# Replacing side chains in a minibinder against a Vibrio metallohydrolase

The target is a Vibrio metallohydrolase of the D-Ala-D-Ala carboxypeptidase family, possibly a single domain of it: MEYPENISRRELLRSSKADELGLLNVPVSREHEVHLRNTAWWLQGLRNKLKEKFDREFQIIVSSGYRTPALNTAIKGSRTSSHMKGLAADFRVPGLTVAQVVQFIIEEANGYDQVINEYDSWVHIGLPRKQALKATRLNGKTKYELL

The starting design is a helical minibinder of 94 residues: MEDDDLFDLFFKSVQQYNLAAIAAMDLFDEDGDPKPAKEFIKELNKILAKWEKYVEKYSKKGIKDEEEKFYLKQYKKLVKAFKKFIEKLMKKLQ

Folding the sequences together gives this model.
């Protein structure tokens, strides 16, 4: 359950809208928790690549990471939003434009499903689902466990 | 004992928390009858007591699995958050 040095679970779960509404914004399944941790490591990797390329530290400021179904509904998000699965983050990188960050990701990064320049205002990253399972039988029914 | 491993209990409780938070939005009207809000708080305290029993049960089991340790810790935080949520609702009735 380890998160990277510079991208915390807390910041990926932070939501001022959830706080306003009194909603709890935490993963609703083990699969979503795994996805969120993987998203954190992907963002850490981006931070490390930016440092290597430009020889200076960049911060990644996440405005939206995980969204529970309740939170996603409250902000009128898409019913199929990858944020509800822990597979997405909206962020910016102070010191670089959104276009520069998107182009850097296209050229230098791997292991993403989608990157979007959102209105020159933020970067949206979407990650592919990764799942490791063990199937067992319980009372004649198949039961799946995340590994 | 029917079903519930630690993970299932925790995730059901997260959902219950948010359902309670949504339900509370409509019950604490200044001009309304306070009885439904008082009955609601009574039900929330029953839920809290149940969650406290689950946390106590798993705390005594001597859990060694790292993932179970993680979710037990999260469940303890959830219980603390729910206590604070109930306290805030009680203050609105004063």
């Amino acid at each position: 359950m380890e998160y990277p040095e510079n991208i915390s679970r807390r910041e990926l779960l932070r939501s001022s809208k959830a706080d306003e509404l009194g909603l709890l914004n935490v993963p609703v399944s083990r699969e979503h928790e795994v996805h969120l941790r993987n998203t954190a490591w992907w963002l850490q990797g981006l931070r490390n690549k930016l440092k290597e390329k430009f020889d200076r530290e960049f911060q990644i400021i996440v405005s939206s990471g995980y969204r529970t179904p309740a939170l996603n509904t409250a902000i009128k998000g898409s019913r199929t939003s990858s944020h509800m699965k822990g597979l997405a983050a909206d962020f910016r990188v102070p010191g670089l434009t959104v276009a520069q960050v998107v182009q850097f990701i296209i050229e230098e990064a791997n292991g993403y499903d989608q990157v979007i320049n959102e209105y020159d205002s933020w970067v949206h990253i979407g990650l592919p689902r990764k799942q490791a399972l063990k199937a067992t039988r319980l009372n004649g029914k198949t039961k799946y466990e995340l590994l | 004992m029917e079903d519930d491993d630690l993970f299932d209990l925790f995730f059901k409780s997260v959902q219950q928390y948010n359902l309670a938070a949504i339900a509370a939005m409509d019950l604490f009207d200044e001009d309304g009858d306070p009885k439904p809000a008082k009955e609601f708080i009574k039900e929330l305290n029953k839920i809290l007591a149940k969650w406290e029993k689950y946390v106590e049960k798993y705390s005594k089991k001597g859990i060694k699995d790292e993932e179970e340790k993680f979710y037990l810790k999260q469940y303890k935080k959830l219980v603390k958050a729910f206590k604070k949520f109930i306290e805030k609702l009680m203050k609105k009735l004063q």

Much of the site is a target loop running from Gly22 to Ser29, and binder helix 1 lies along it. The binder's Phe11 covers target Pro27 through Arg30, and its Phe7 also rests on Arg30. Binder Val14, Tyr17 and Asn18 gather around target Leu24, with Asn18 hydrogen bonding to its backbone, and binder Met25 meets target Leu21. From helix 3, Glu67 forms a salt bridge with target Arg30, Phe70 lies against target Met1, Arg9 and Glu33, and Gln74 hydrogen bonds to target Arg9.

All structures and outcomes here come from computation, not from measurement. Each candidate is built on the running best, initially the starting design, and compared with it.

1. F7Q/A21N/L78I is computed to be unfavorable. Binder Gln7 adds a hydrogen bond to target Arg30, Ile78 settles against target Leu24, and Asn21 only grazes the site. Other contacts appear too, but binder Phe70 comes away from target Met1, Arg9 and Glu33. That loss may outweigh the gains, although no single replacement can be blamed.

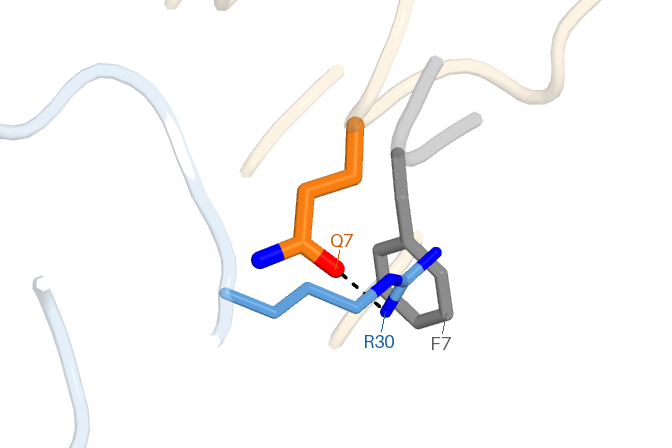
F7Q beside target Arg30, with the old side chain in gray, the new one in orange and the target in blue. The close-ups each come from a single predicted structure, whose polar contacts are dashed; some don't hold up in repeat predictions, and the text doesn't count them.

2. A21T/L78V leaves the modelled interface about as good as before. Binder Thr21 sits more snugly against target Gly22 and Leu23, as does Val78 against target Leu24. Helix 3 meanwhile gives up contacts, including the hydrogen bond from Gln74 to target Arg9. The changes plausibly cancel, and neither replacement is kept.

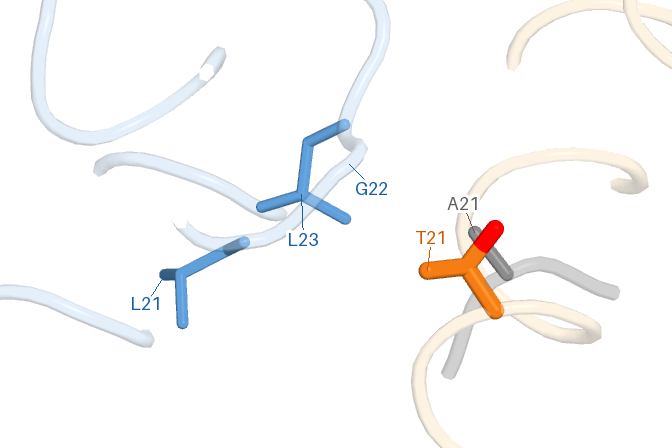
A21T with target Leu21, Gly22 and Leu23.

3. A21K/Y71F is expected to hurt. Binder Lys21 finds a hydrogen bond to the backbone of target Gly22, while Phe71, lacking tyrosine's hydroxyl, trades target Arg30 for Met1 and Glu33. Binder Phe70 loses target Glu33 and Gln74 loses its bond to target Arg9, so the cost may lie in the rearranged helix 3 contacts.

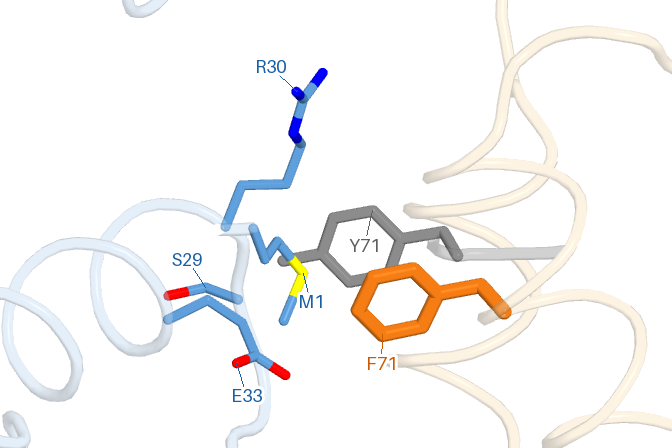
Y71F with target Met1, Ser29, Arg30 and Glu33.

4. With Y17H/E39K/K83R, the modelled interface improves. Binder His17 rests on target Leu24 as the larger tyrosine does, and binder positions 39 and 83 have no lasting contact with the target before or after. The contacts do not explain the gain or single out its source. All three replacements pass into the new running best.

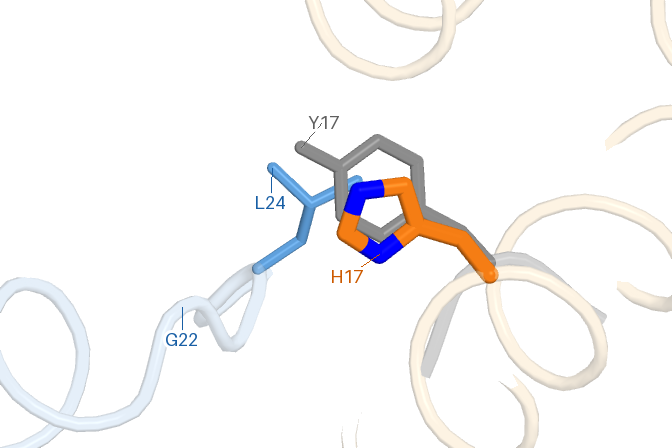
Y17H with target Gly22 and Leu24.

5. With F11Y/Y71F, the modelled interface deteriorates. Binder Tyr11 still covers target Pro27 through Arg30 and now reaches Glu33. Binder Phe71 again leaves target Arg30 for Met1 and Glu33, and binder Phe70 again loses Glu33. The repeat suggests that the neighboring rings compete for one patch, but Y71F is never tested alone.

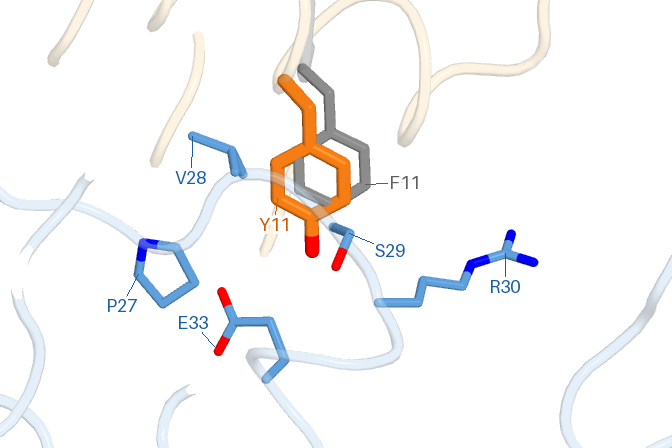
F11Y with target Pro27, Val28, Ser29, Arg30 and Glu33.

6. F7Y/Q15F is computed to be roughly neutral and is not kept. Binder Tyr7 preserves the contact with target Arg30, as suits an aromatic ring beside arginine's flat, charged group. Phe15 finds no steady partner, whereas Gln15 brushes target Val28. New contacts from binder His17 to the target Gly22 backbone and from Leu78 to target Leu24 bring no net benefit.

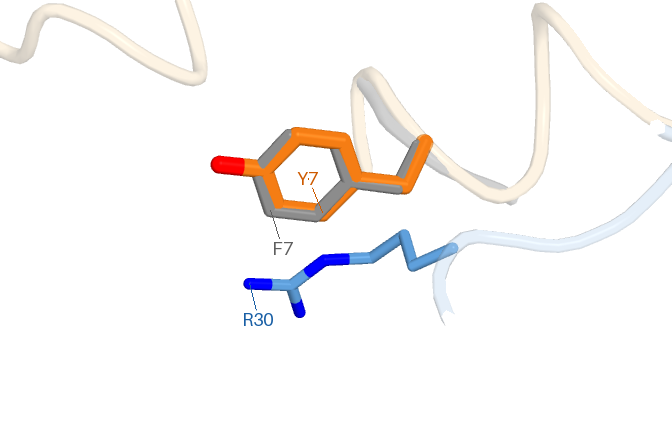
F7Y beside target Arg30.

7. The I22A/E67P candidate is computed to be unfavorable. Binder Ala22 loses isoleucine's light contact with target Leu23 and Ala70. Proline has no charge to sustain the salt bridge from Glu67 to target Arg30, and it can also disturb a helix. Either replacement could be responsible, despite a new hydrogen bond from binder Tyr71 to target Glu33.

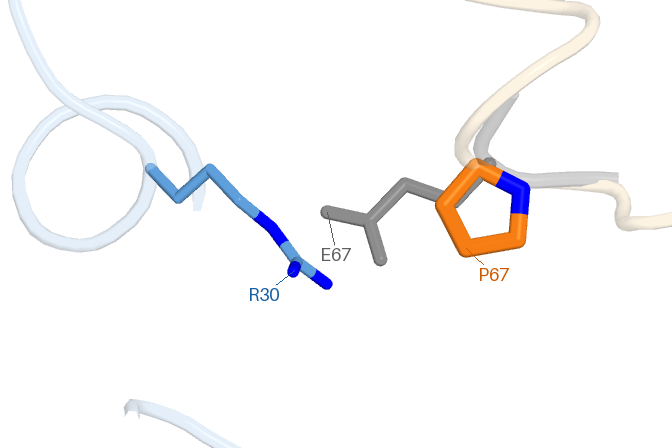
E67P beside target Arg30.

8. F11Q/H17W/N18E is expected to hurt severely. The binder can no longer be placed reliably on the target, so only the old contacts offer clues. The candidate removes the ring covering target Pro27 through Arg30, adds bulk beside target Leu24, and swaps the amide bonded to that residue's backbone for a longer, charged group. Any of these could spoil the fit.

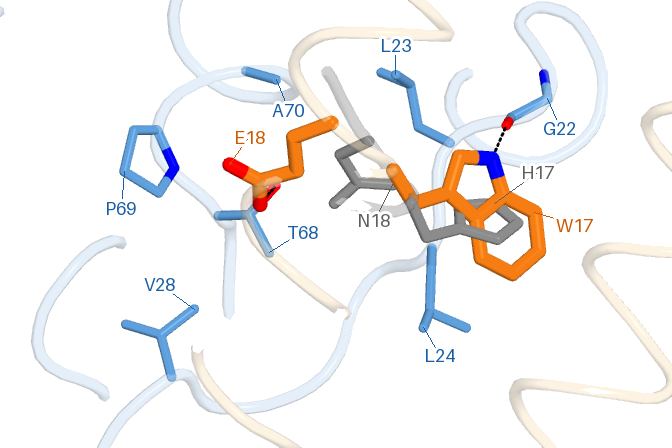
N18E and H17W with target Gly22, Leu23, Leu24, Val28, Thr68, Pro69 and Ala70.

9. Under H17Y/M25L, the modelled interface deteriorates. The restored binder Tyr17 still touches target Leu24, but the shorter, branched Leu25 does not hold methionine's contact with target Leu21. Target Glu33 also loses binder Phe70 while gaining a hydrogen bond from Tyr71. Reach at position 25 may matter, though its effect cannot be separated from the reversion.

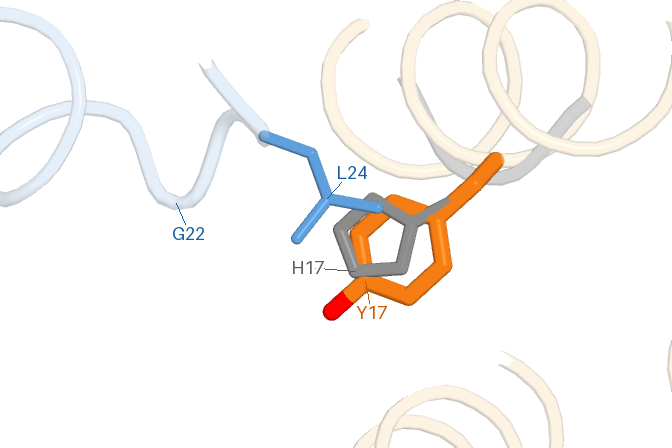
H17Y with target Gly22 and Leu24.

10. F7V/A21L/F70A is computed to be strongly unfavorable. Binder Val7 still meets target Arg30, and the new leucine fits against target Gly22 and Leu23. Cutting binder Phe70 down to alanine, however, removes its contact with target Arg9 and Glu33. That missing ring is a likely cause, and losing the ring at position 7 may add to it.

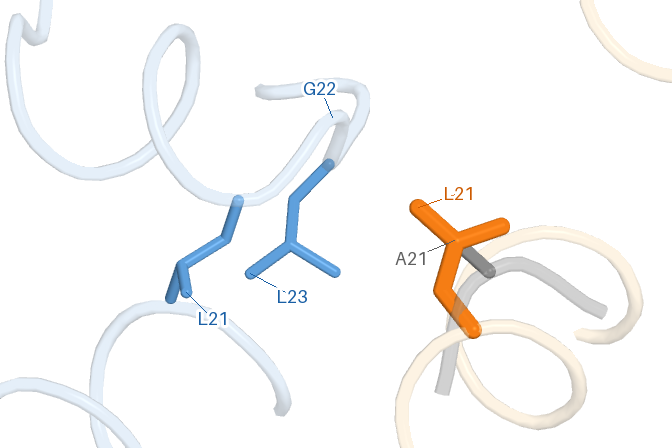
Binder replacement A21L with target Leu21, Gly22 and Leu23.

11. The modelled interface deteriorates sharply with N18K/L78F. No dependable arrangement of the complex emerges. In the running best, Asn18 nestles among target Leu23, Leu24 and Ala70, where a long, charged lysine may not fit. Both candidates that replace Asn18 lose a clear placement, which suggests it is an anchor, although the bulkier binder Phe78 could also crowd target Leu24.

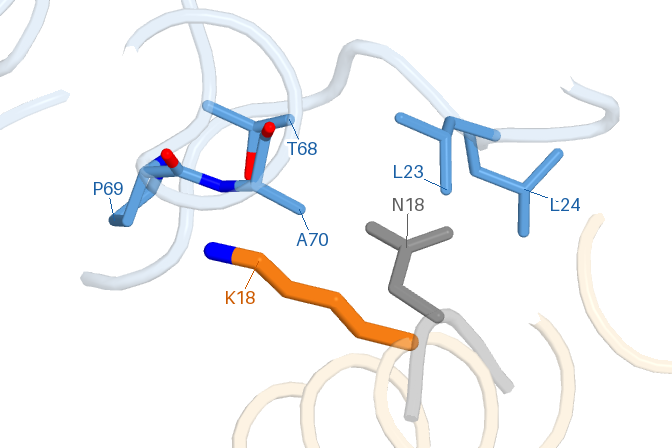
N18K, with the variant laid onto the earlier design's pose, beside target Leu23, Leu24, Thr68, Pro69 and Ala70.

12. F11S/I22L is expected to hurt. Binder Ser11 touches target Val28 and hydrogen bonds to its backbone, but gives up phenylalanine's contacts with Pro27, Ser29 and Arg30. Binder Leu22 closes on target Leu23, while binder Phe70 loses target Glu33. The new hydrogen bond seems a poor exchange for the broad surface a ring buries.

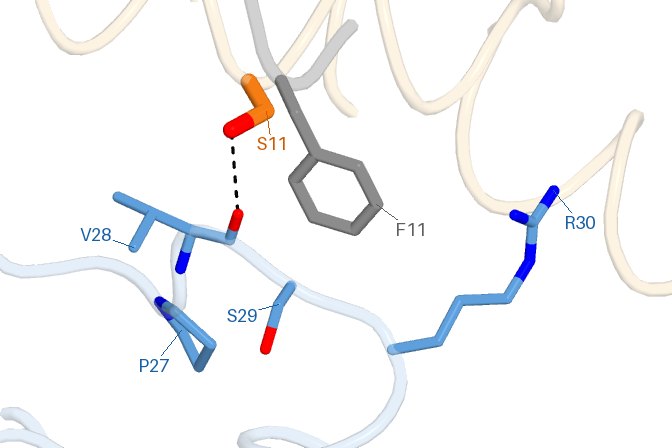
F11S with target Pro27, Val28, Ser29 and Arg30.

13. A21F/Q74E is expected to make little difference. Binder Phe21 lies against target Leu21, Leu23 and Ala70, and Glu74 forms a salt bridge with target Arg9. The binder also shifts, gaining contacts at target Val28 and Glu33 while target Leu24 loses both the His17 contact and the Asn18 hydrogen bond. Gains and losses appear to balance, and the running best stands.

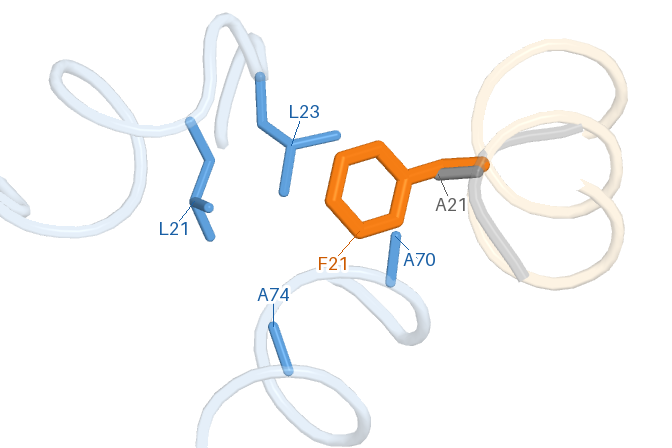
A21F, with the old binder laid onto the new pose, beside target Leu21, Leu23, Ala70 and Ala74.

14. F40L/Q74E is computed to be about neutral and is not carried forward. Binder position 40, in helix 2, has no steady target contact with either side chain. Glu74 again turns the hydrogen bond with target Arg9 into a salt bridge. The cost of stripping water from charges may offset their attraction, or F40L may mask a gain.

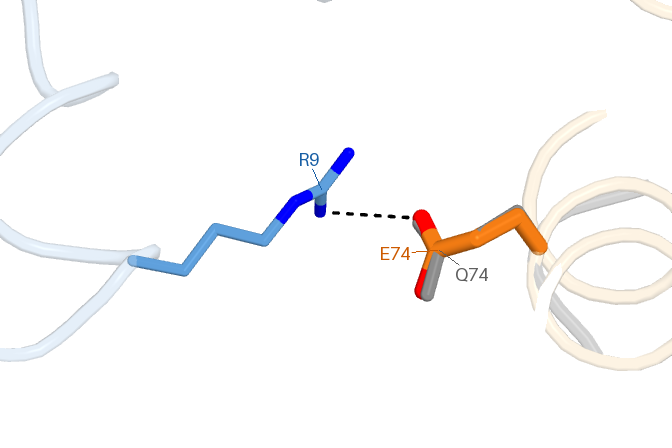
Q74E beside target Arg9.

15. F10Y/Q74E is computed to be favorable and becomes the running best. Binder Glu74 pairs with target Arg9, and Tyr10 just brushes target Val26, where Phe10 has no steady contact. Since the other Q74E candidates are neutral, Tyr10 or the combination may supply the gain. F10Y is never tested alone, however, and so light a contact explains little.

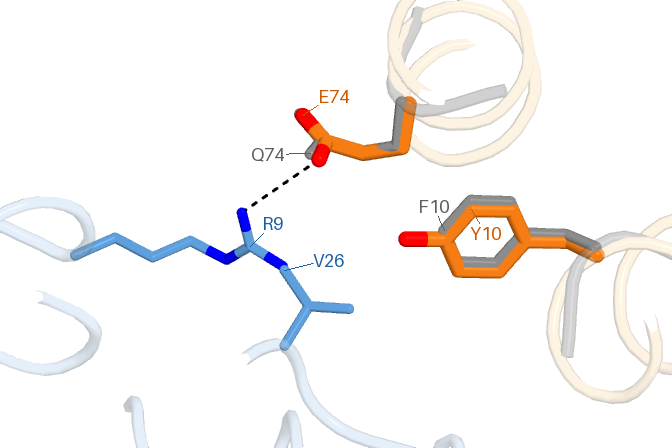
Q74E and F10Y with target Arg9 and Val26.

The best design overall carries F10Y/Y17H/E39K/Q74E/K83R, and its confidently modelled interface improves on the start: MEDDDLFDLYFKSVQQHNLAAIAAMDLFDEDGDPKPAKKFIKELNKILAKWEKYVEKYSKKGIKDEEEKFYLKEYKKLVKAFRKFIEKLMKKLQ

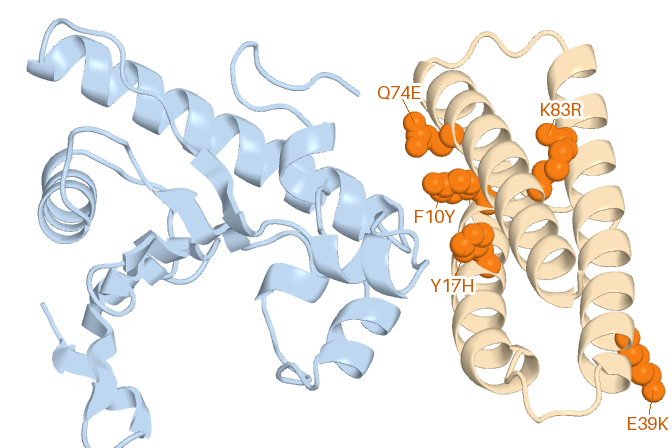
The whole final complex, with the target in pale blue, the binder in pale orange and the side chains that differ from the start as orange spheres.

Against this target, the predictions favor a binder whose helix 1 covers the largely nonpolar loop. That means a broad ring at Phe11 over target Pro27 through Arg30, a compact Val14 against target Val26, and a small, neutral amide at Asn18 for the target Leu24 backbone. An aromatic residue at position 7 meets target Arg30, while nonpolar Ile22 and long Met25 reach target Leu23 and Leu21, respectively.

On helix 3, the favored design keeps the Phe70 ring against target Met1, Arg9 and Glu33, with acidic Glu67 and Glu74 facing target Arg30 and Arg9. Binder Tyr10, His17 and Glu74 are supported only as parts of combinations. The predictions disfavor candidates that shrink Phe11 or Phe70, put a charge at position 18, place proline at 67 or turn Tyr71 into phenylalanine, and they give no reward for a new hydrogen bond that comes at the expense of aromatic packing.